# Tuning a nanobody against an NTP pyrophosphatase

A glycine, the only amino acid without a side chain, sits among alanines on a helix of our target, an Actinomycetes NTP pyrophosphatase that clears away non-canonical nucleotides. A designed nanobody (VHH) covers this helix and a neighboring loop. All structures and binding effects described here are computed predictions, with no measurement behind them.

Target sequence: MDIEALSEQVEAVSAGYAAAFGIDRDEPWFLLKLQEEMGELTQAYLMLRGLARTKGRTSEERDAAFRAEVADVFCHVLLLARAHDVDLPAEIGRKWLSRLEVPCRLDPPGSGAPPGPA

Starting nanobody: QVQLVESGGGLVQAGGSLRLSCTASGRTSDIYTMAWFRQAPGKEREFLATVIWRSGVTYYMDSVKGRFTISRDKGKNTVYLQMDSLKPEDTAVYYCTASLSYRNSNKYWGQGTQVTVSS

Residues are numbered sequentially along each chain, not by an antibody scheme. Each mutation is made in the nanobody and judged against the baseline, the best design so far.

## 1. Tyr102Leu

In CDR3, Tyr102 rests against target Phe30 and Ala83 and hydrogen-bonds to the Ala83 backbone, while its own backbone bonds to target Arg25. The leucine mutant is expected to be a weaker binder. It cannot be placed reliably on the target, so the cause is uncertain; a branched, nonpolar side chain may suit this spot poorly.

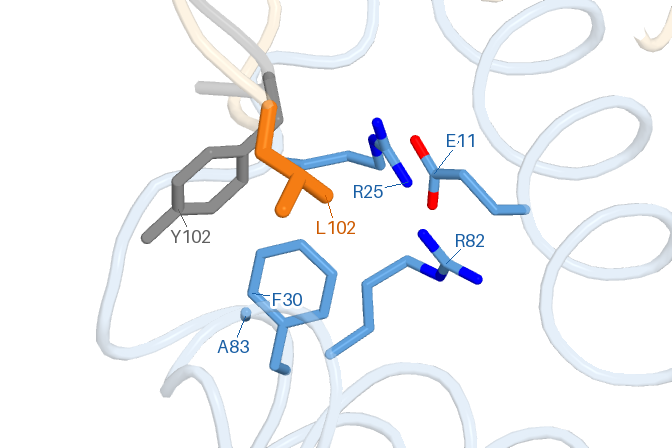
Tyr102Leu, with the old side chain in gray, the new one in orange, and target residues including Arg25, Phe30 and Ala83 in blue. Here and below, any dashes link polar atoms that lie close in one sampled model; the discussion ignores those that don't recur across predictions.

## 2. Tyr59Pro

Tyr59 of CDR2 lies across target Ala12, Val13 and Gly16. With proline, computed binding drops sharply, and no dependable arrangement emerges. Proline restricts the backbone and lacks an amide hydrogen, so it probably distorts this strand.

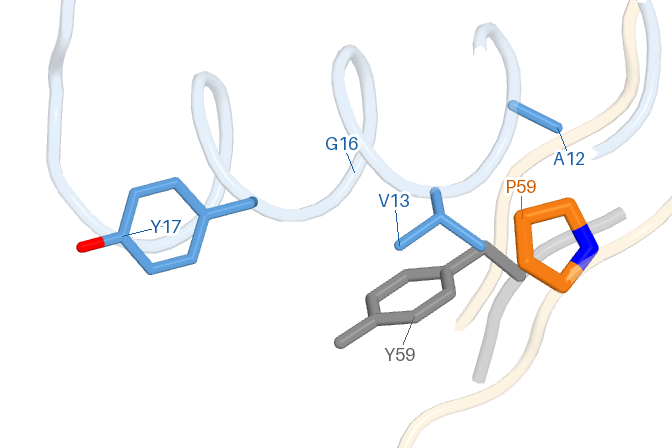
Tyr59Pro beside target Ala12, Val13, Gly16 and Tyr17.

## 3. Tyr102Glu

Glutamate replaces the ring that touches target Phe30 and Ala83. Computed binding goes down. The new contacts are unclear, but a long acidic side chain might carry its charge too near that nonpolar patch or target Glu11.

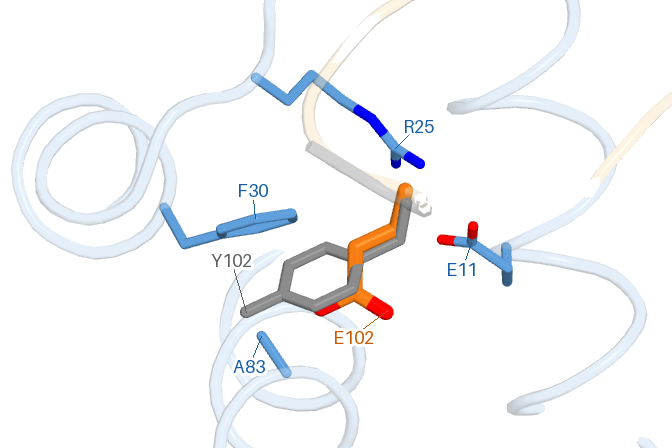
Tyr102Glu with target Glu11, Arg25, Phe30 and Ala83.

## 4. Tyr32Arg

Tyr32, in CDR1, hydrogen-bonds to target Glu11. The arginine mutant is expected to be a much weaker binder, and its position on the target is unresolved. Although arginine could pair with glutamate, target Arg25 and Arg82 are also nearby and may repel it.

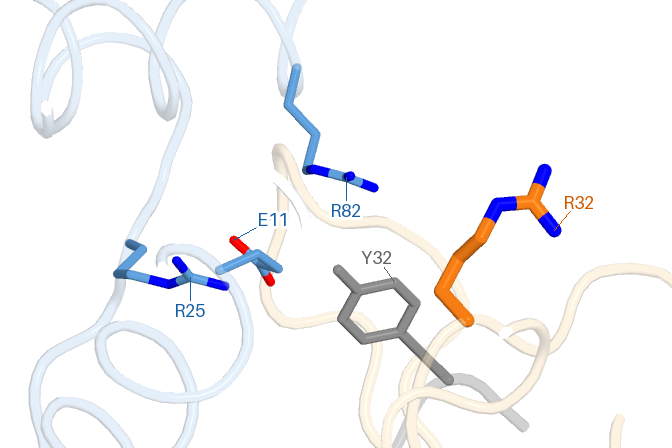
Tyr32Arg near target Glu11, Arg25 and Arg82.

## 5. Tyr32Ala

Alanine trims the same tyrosine, the partner of target Glu11, to a methyl group. Computed binding falls steeply, leaving no trustworthy model of the complex. A methyl presumably offers nothing to this charged region.

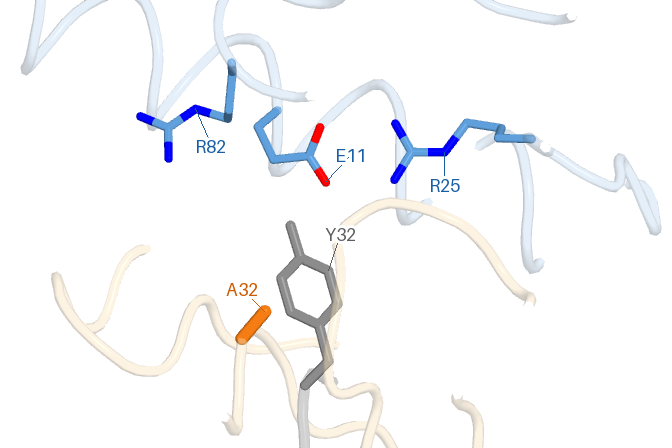
Tyr32Ala with target Glu11, Arg25 and Arg82.

## 6. Tyr32Leu

Next, a bulky aliphatic side chain stands in for the tyrosine that bonds to target Glu11. A much weaker binder is predicted, again without a settled placement. Bulk alone seems insufficient, which suggests that the position needs a suitable polar group.

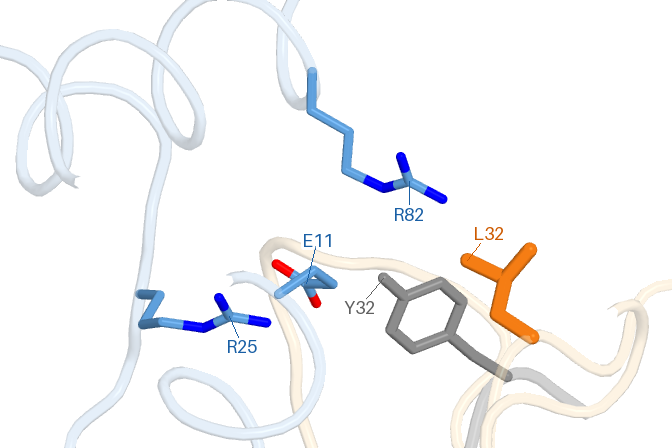
Tyr32Leu alongside target Glu11, Arg25 and Arg82.

## 7. Thr50Leu

Thr50 in CDR2 only grazes target Ala12 and Gly16. Computed binding goes up with leucine, and this mutant becomes the baseline.

Leu50 settles against target Ala15, while binder Ser105 loses its packing against target Ala19. Alanine and glycine project little from a helix, so a longer nonpolar side chain probably fills space that threonine leaves open.

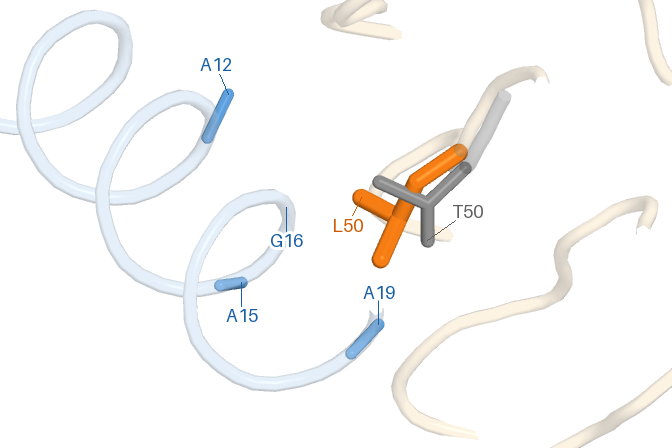
Thr50Leu facing target Ala12, Ala15, Gly16 and Ala19.

## 8. Leu50Arg

The new leucine, in contact with target Ala15, is exchanged for arginine. This mutant is expected to be a far weaker binder, and no reliable complex is obtained. A long, charged side chain likely finds neither room nor a countercharge over these small residues.

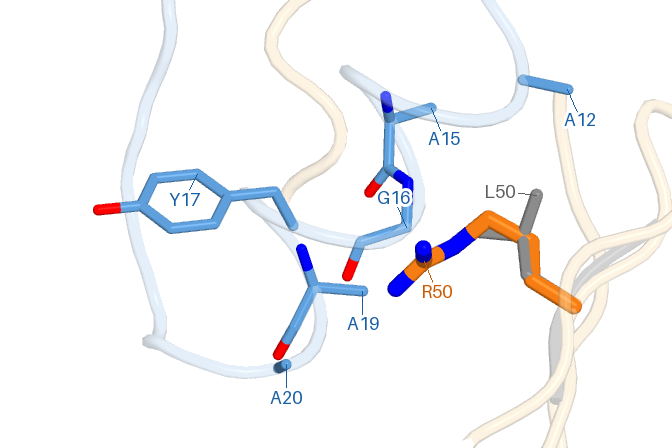
Leu50Arg, laid onto the earlier design's pose, near target Ala12, Ala15, Gly16 and Ala19.

## 9. Val57Asn

Val57 of CDR2 leans on target Gln9 and Ala12. Asparagine leaves computed binding about level, so valine stays.

Asn57 merely brushes target Glu8, Gln9 and Ala12. Binder Tyr59 loses contact with Ala12, and binder Tyr102 and Arg103 lose their hydrogen bonds to the target backbone. The contacts do not explain why these losses cost so little.

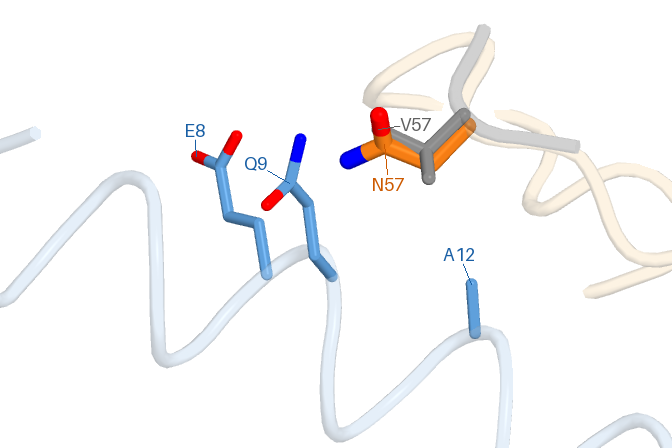
Val57Asn next to target Glu8, Gln9 and Ala12.

## 10. Tyr59Ser

Serine replaces the ring spanning target Ala12, Val13 and Gly16. The mutant is expected to bind about as well as the baseline and is not kept.

Ser59 touches Ala12 and hydrogen-bonds to its backbone, and binder framework residue Phe37 gains contact with target Ala19. These gains may offset the missing ring, supporting the idea that proline's problem lies in the backbone.

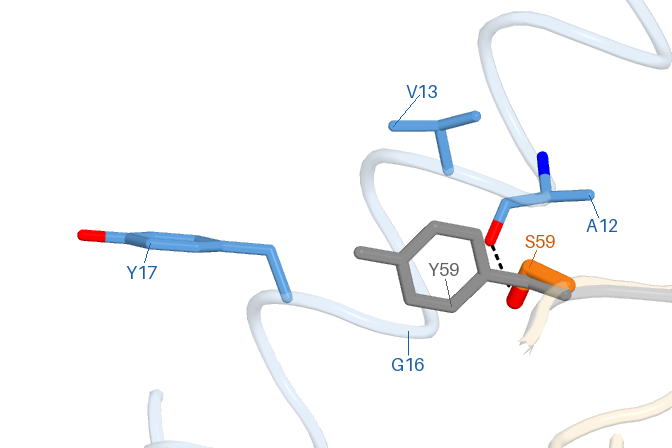
Tyr59Ser with target Ala12, Val13, Gly16 and Tyr17.

## 11. Ile52Phe

Ile52, in CDR2, sits against target Ala12. Phenylalanine sends computed binding far down, and the docking becomes uncertain. Its rigid ring may be too large for the space beside the helix.

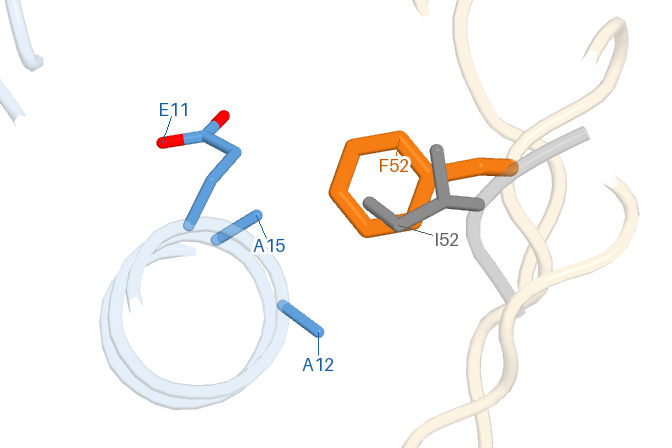
Ile52Phe beside target Glu11, Ala12 and Ala15.

## 12. Ile52Leu

Leucine keeps the size of the isoleucine on target Ala12 but moves its branch point outward. The result is expected to be a stronger binder, so the baseline now carries Thr50Leu + Ile52Leu.

Leu52 reaches target Glu8 and Glu11 as well as Ala12, and binder Ser55 now touches and hydrogen-bonds to Glu8. In exchange, binder Arg103 and Ser105 lose hydrogen bonds to the backbone of target Arg25 and Ile23, respectively. Leucine's shape probably seats CDR2 better along the helix.

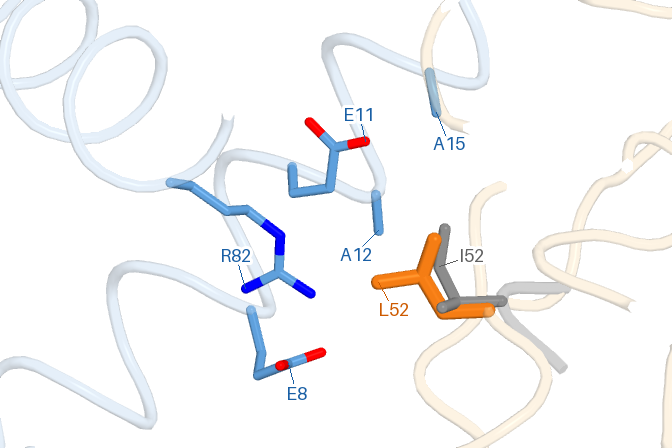
Ile52Leu among target Glu8, Glu11, Ala12, Ala15 and Arg82.

## 13. Tyr32Asp

Aspartate takes the place of the tyrosine bonded to target Glu11. Computed binding hardly moves, and the baseline keeps tyrosine.

Asp32 forms a salt bridge with target Arg82 but lies near the like charge of Glu11, so attraction and repulsion may cancel. Elsewhere, binder Leu50 and Met61 gain contacts, while Val57 loses one and Tyr102 and Asn106 give up hydrogen bonds. Like tyrosine, aspartate finds a polar partner, perhaps what the other replacements lack.

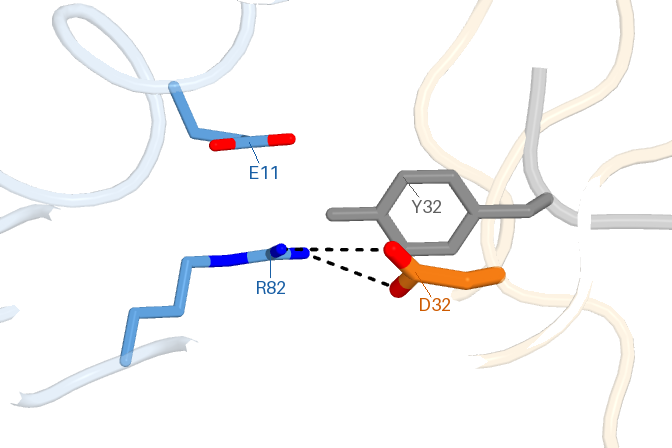
Tyr32Asp with target Glu11 and Arg82.

## 14. Tyr102Asp

A short acid replaces the ring lying on target Phe30 and Ala83. Predicted binding is essentially unchanged, and the mutation is not carried forward.

Asp102 loses the ring's contacts but retains its backbone hydrogen bond to target Arg25, which binder Arg103 now rests against. The ring thus appears dispensable here. Why leucine and glutamate fare worse is unclear, and their different baseline complicates the comparison.

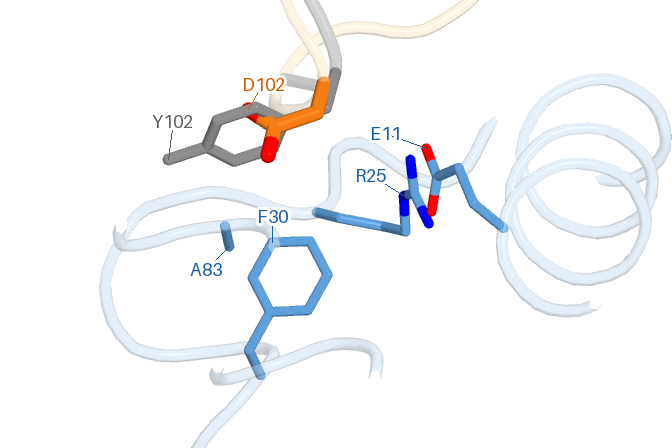
Tyr102Asp near target Glu11, Arg25, Phe30 and Ala83.

## 15. Asn104Pro

Asn104 in CDR3 makes only glancing contact with target Asp24. With proline, computed binding holds steady, and the baseline stands.

Pro104 presses against Asp24, and binder Arg103 forms a salt bridge with target Glu27. Lost hydrogen bonds from binder Tyr102 and Asn106 may balance these gains.

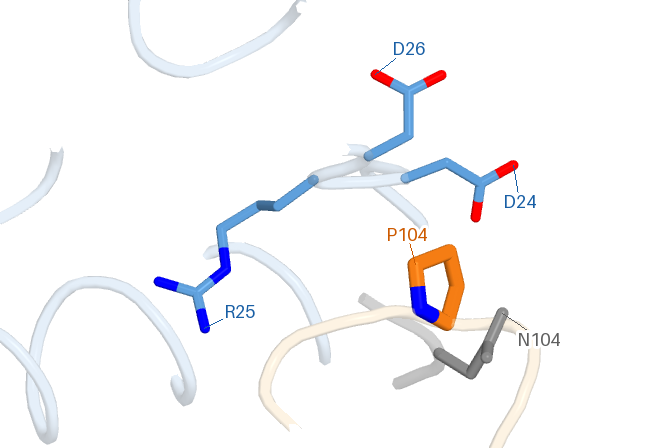
Asn104Pro beside target Asp24, Arg25 and Asp26.

## 16. Asn106Asp

Asn106 of CDR3 touches target Ala19 and hydrogen-bonds to its backbone. The aspartate mutant is expected to be a comparable binder and is set aside.

Asp106 has no lasting contact with the target. New packing by binder Leu50, Met61 and Asn104, against target Ala12, Ala20 and Asp24 respectively, may compensate.

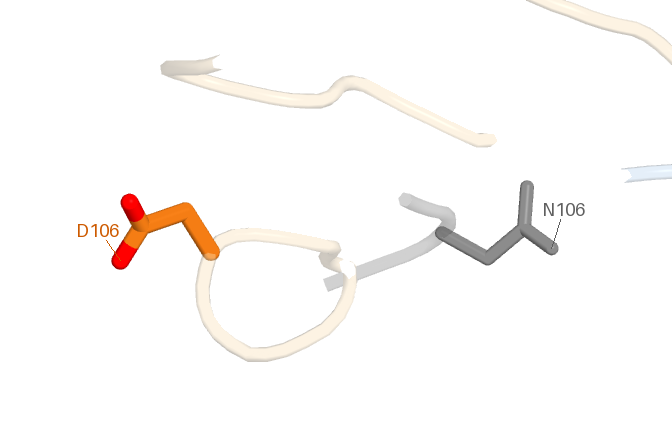
Asn106Asp, with the old binder laid onto the new pose and no target residue close enough to draw.

## 17. Leu52Ser

Small, polar serine replaces the leucine that spans target Glu8, Glu11 and Ala12. Computed binding goes down markedly.

Ser52 scarcely reaches Ala12, and binder Ser55 loses its hold on Glu8. Together with the phenylalanine result, this suggests that position 52 needs a medium-sized aliphatic side chain.

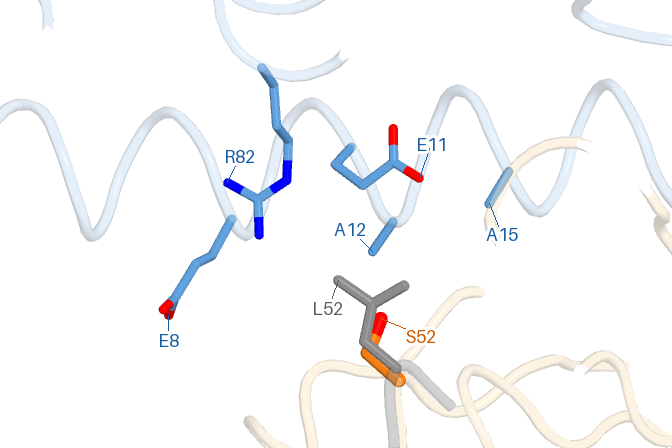
Leu52Ser with target Glu8, Glu11, Ala12, Ala15 and Arg82.

## 18. Ser105Ala

In the baseline, Ser105 of CDR3 skims target Ala18, Ala19 and Ile23. Alanine makes no appreciable difference to computed binding, so serine remains. Ala105 nestles against Ala18 and Ala19, but the surface it buries is probably too small to matter.

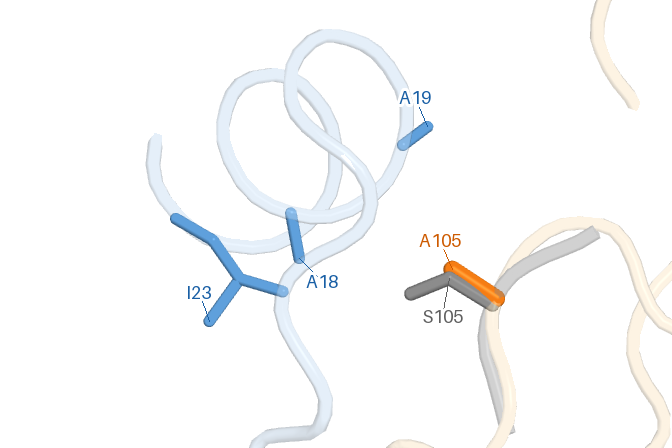
Ser105Ala next to target Ala18, Ala19 and Ile23.

## The resulting design

The best design is Thr50Leu + Ile52Leu. It is expected to be a much stronger binder than the starting nanobody, although its interface is modelled with only moderate confidence.

Final sequence: QVQLVESGGGLVQAGGSLRLSCTASGRTSDIYTMAWFRQAPGKEREFLALVLWRSGVTYYMDSVKGRFTISRDKGKNTVYLQMDSLKPEDTAVYYCTASLSYRNSNKYWGQGTQVTVSS

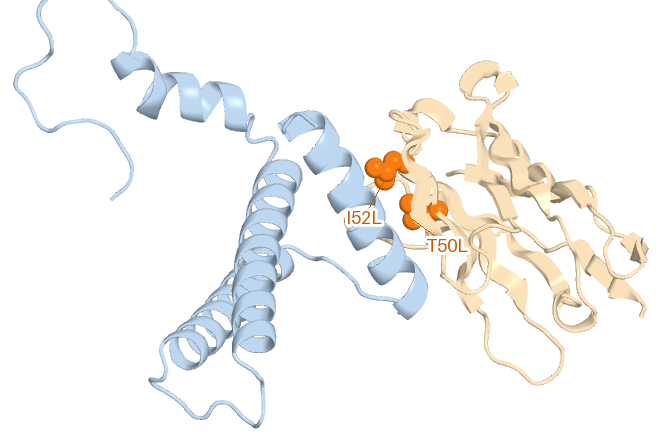
The whole final complex, with the target in pale blue, the binder in pale orange, and the Thr50Leu + Ile52Leu side chains as orange spheres.

## What this target wants

The predictions favor medium-sized nonpolar side chains against the target's alanine-rich helix. Leucine at binder position 50 covers target Ala15 and Gly16, and leucine at 52 spans Glu8, Glu11 and Ala12, with binder Ser55 bonding to Glu8. Binder Phe47, Val57 and Tyr59 complete this face. Position 32 appears to need a polar partner for the charged patch nearby: tyrosine for target Glu11, or aspartate for target Arg82.

Other positions allow some latitude. Asparagine at 57, serine at 59, aspartate at 102 or 106, proline at 104 and alanine at 105 each leave computed binding about the same, even where they add contacts.

The predictions argue against arginine at 50, a large ring or a small polar residue at 52, proline at 59, and arginine or aliphatic residues at 32. They also disfavor leucine and glutamate at 102, though less severely.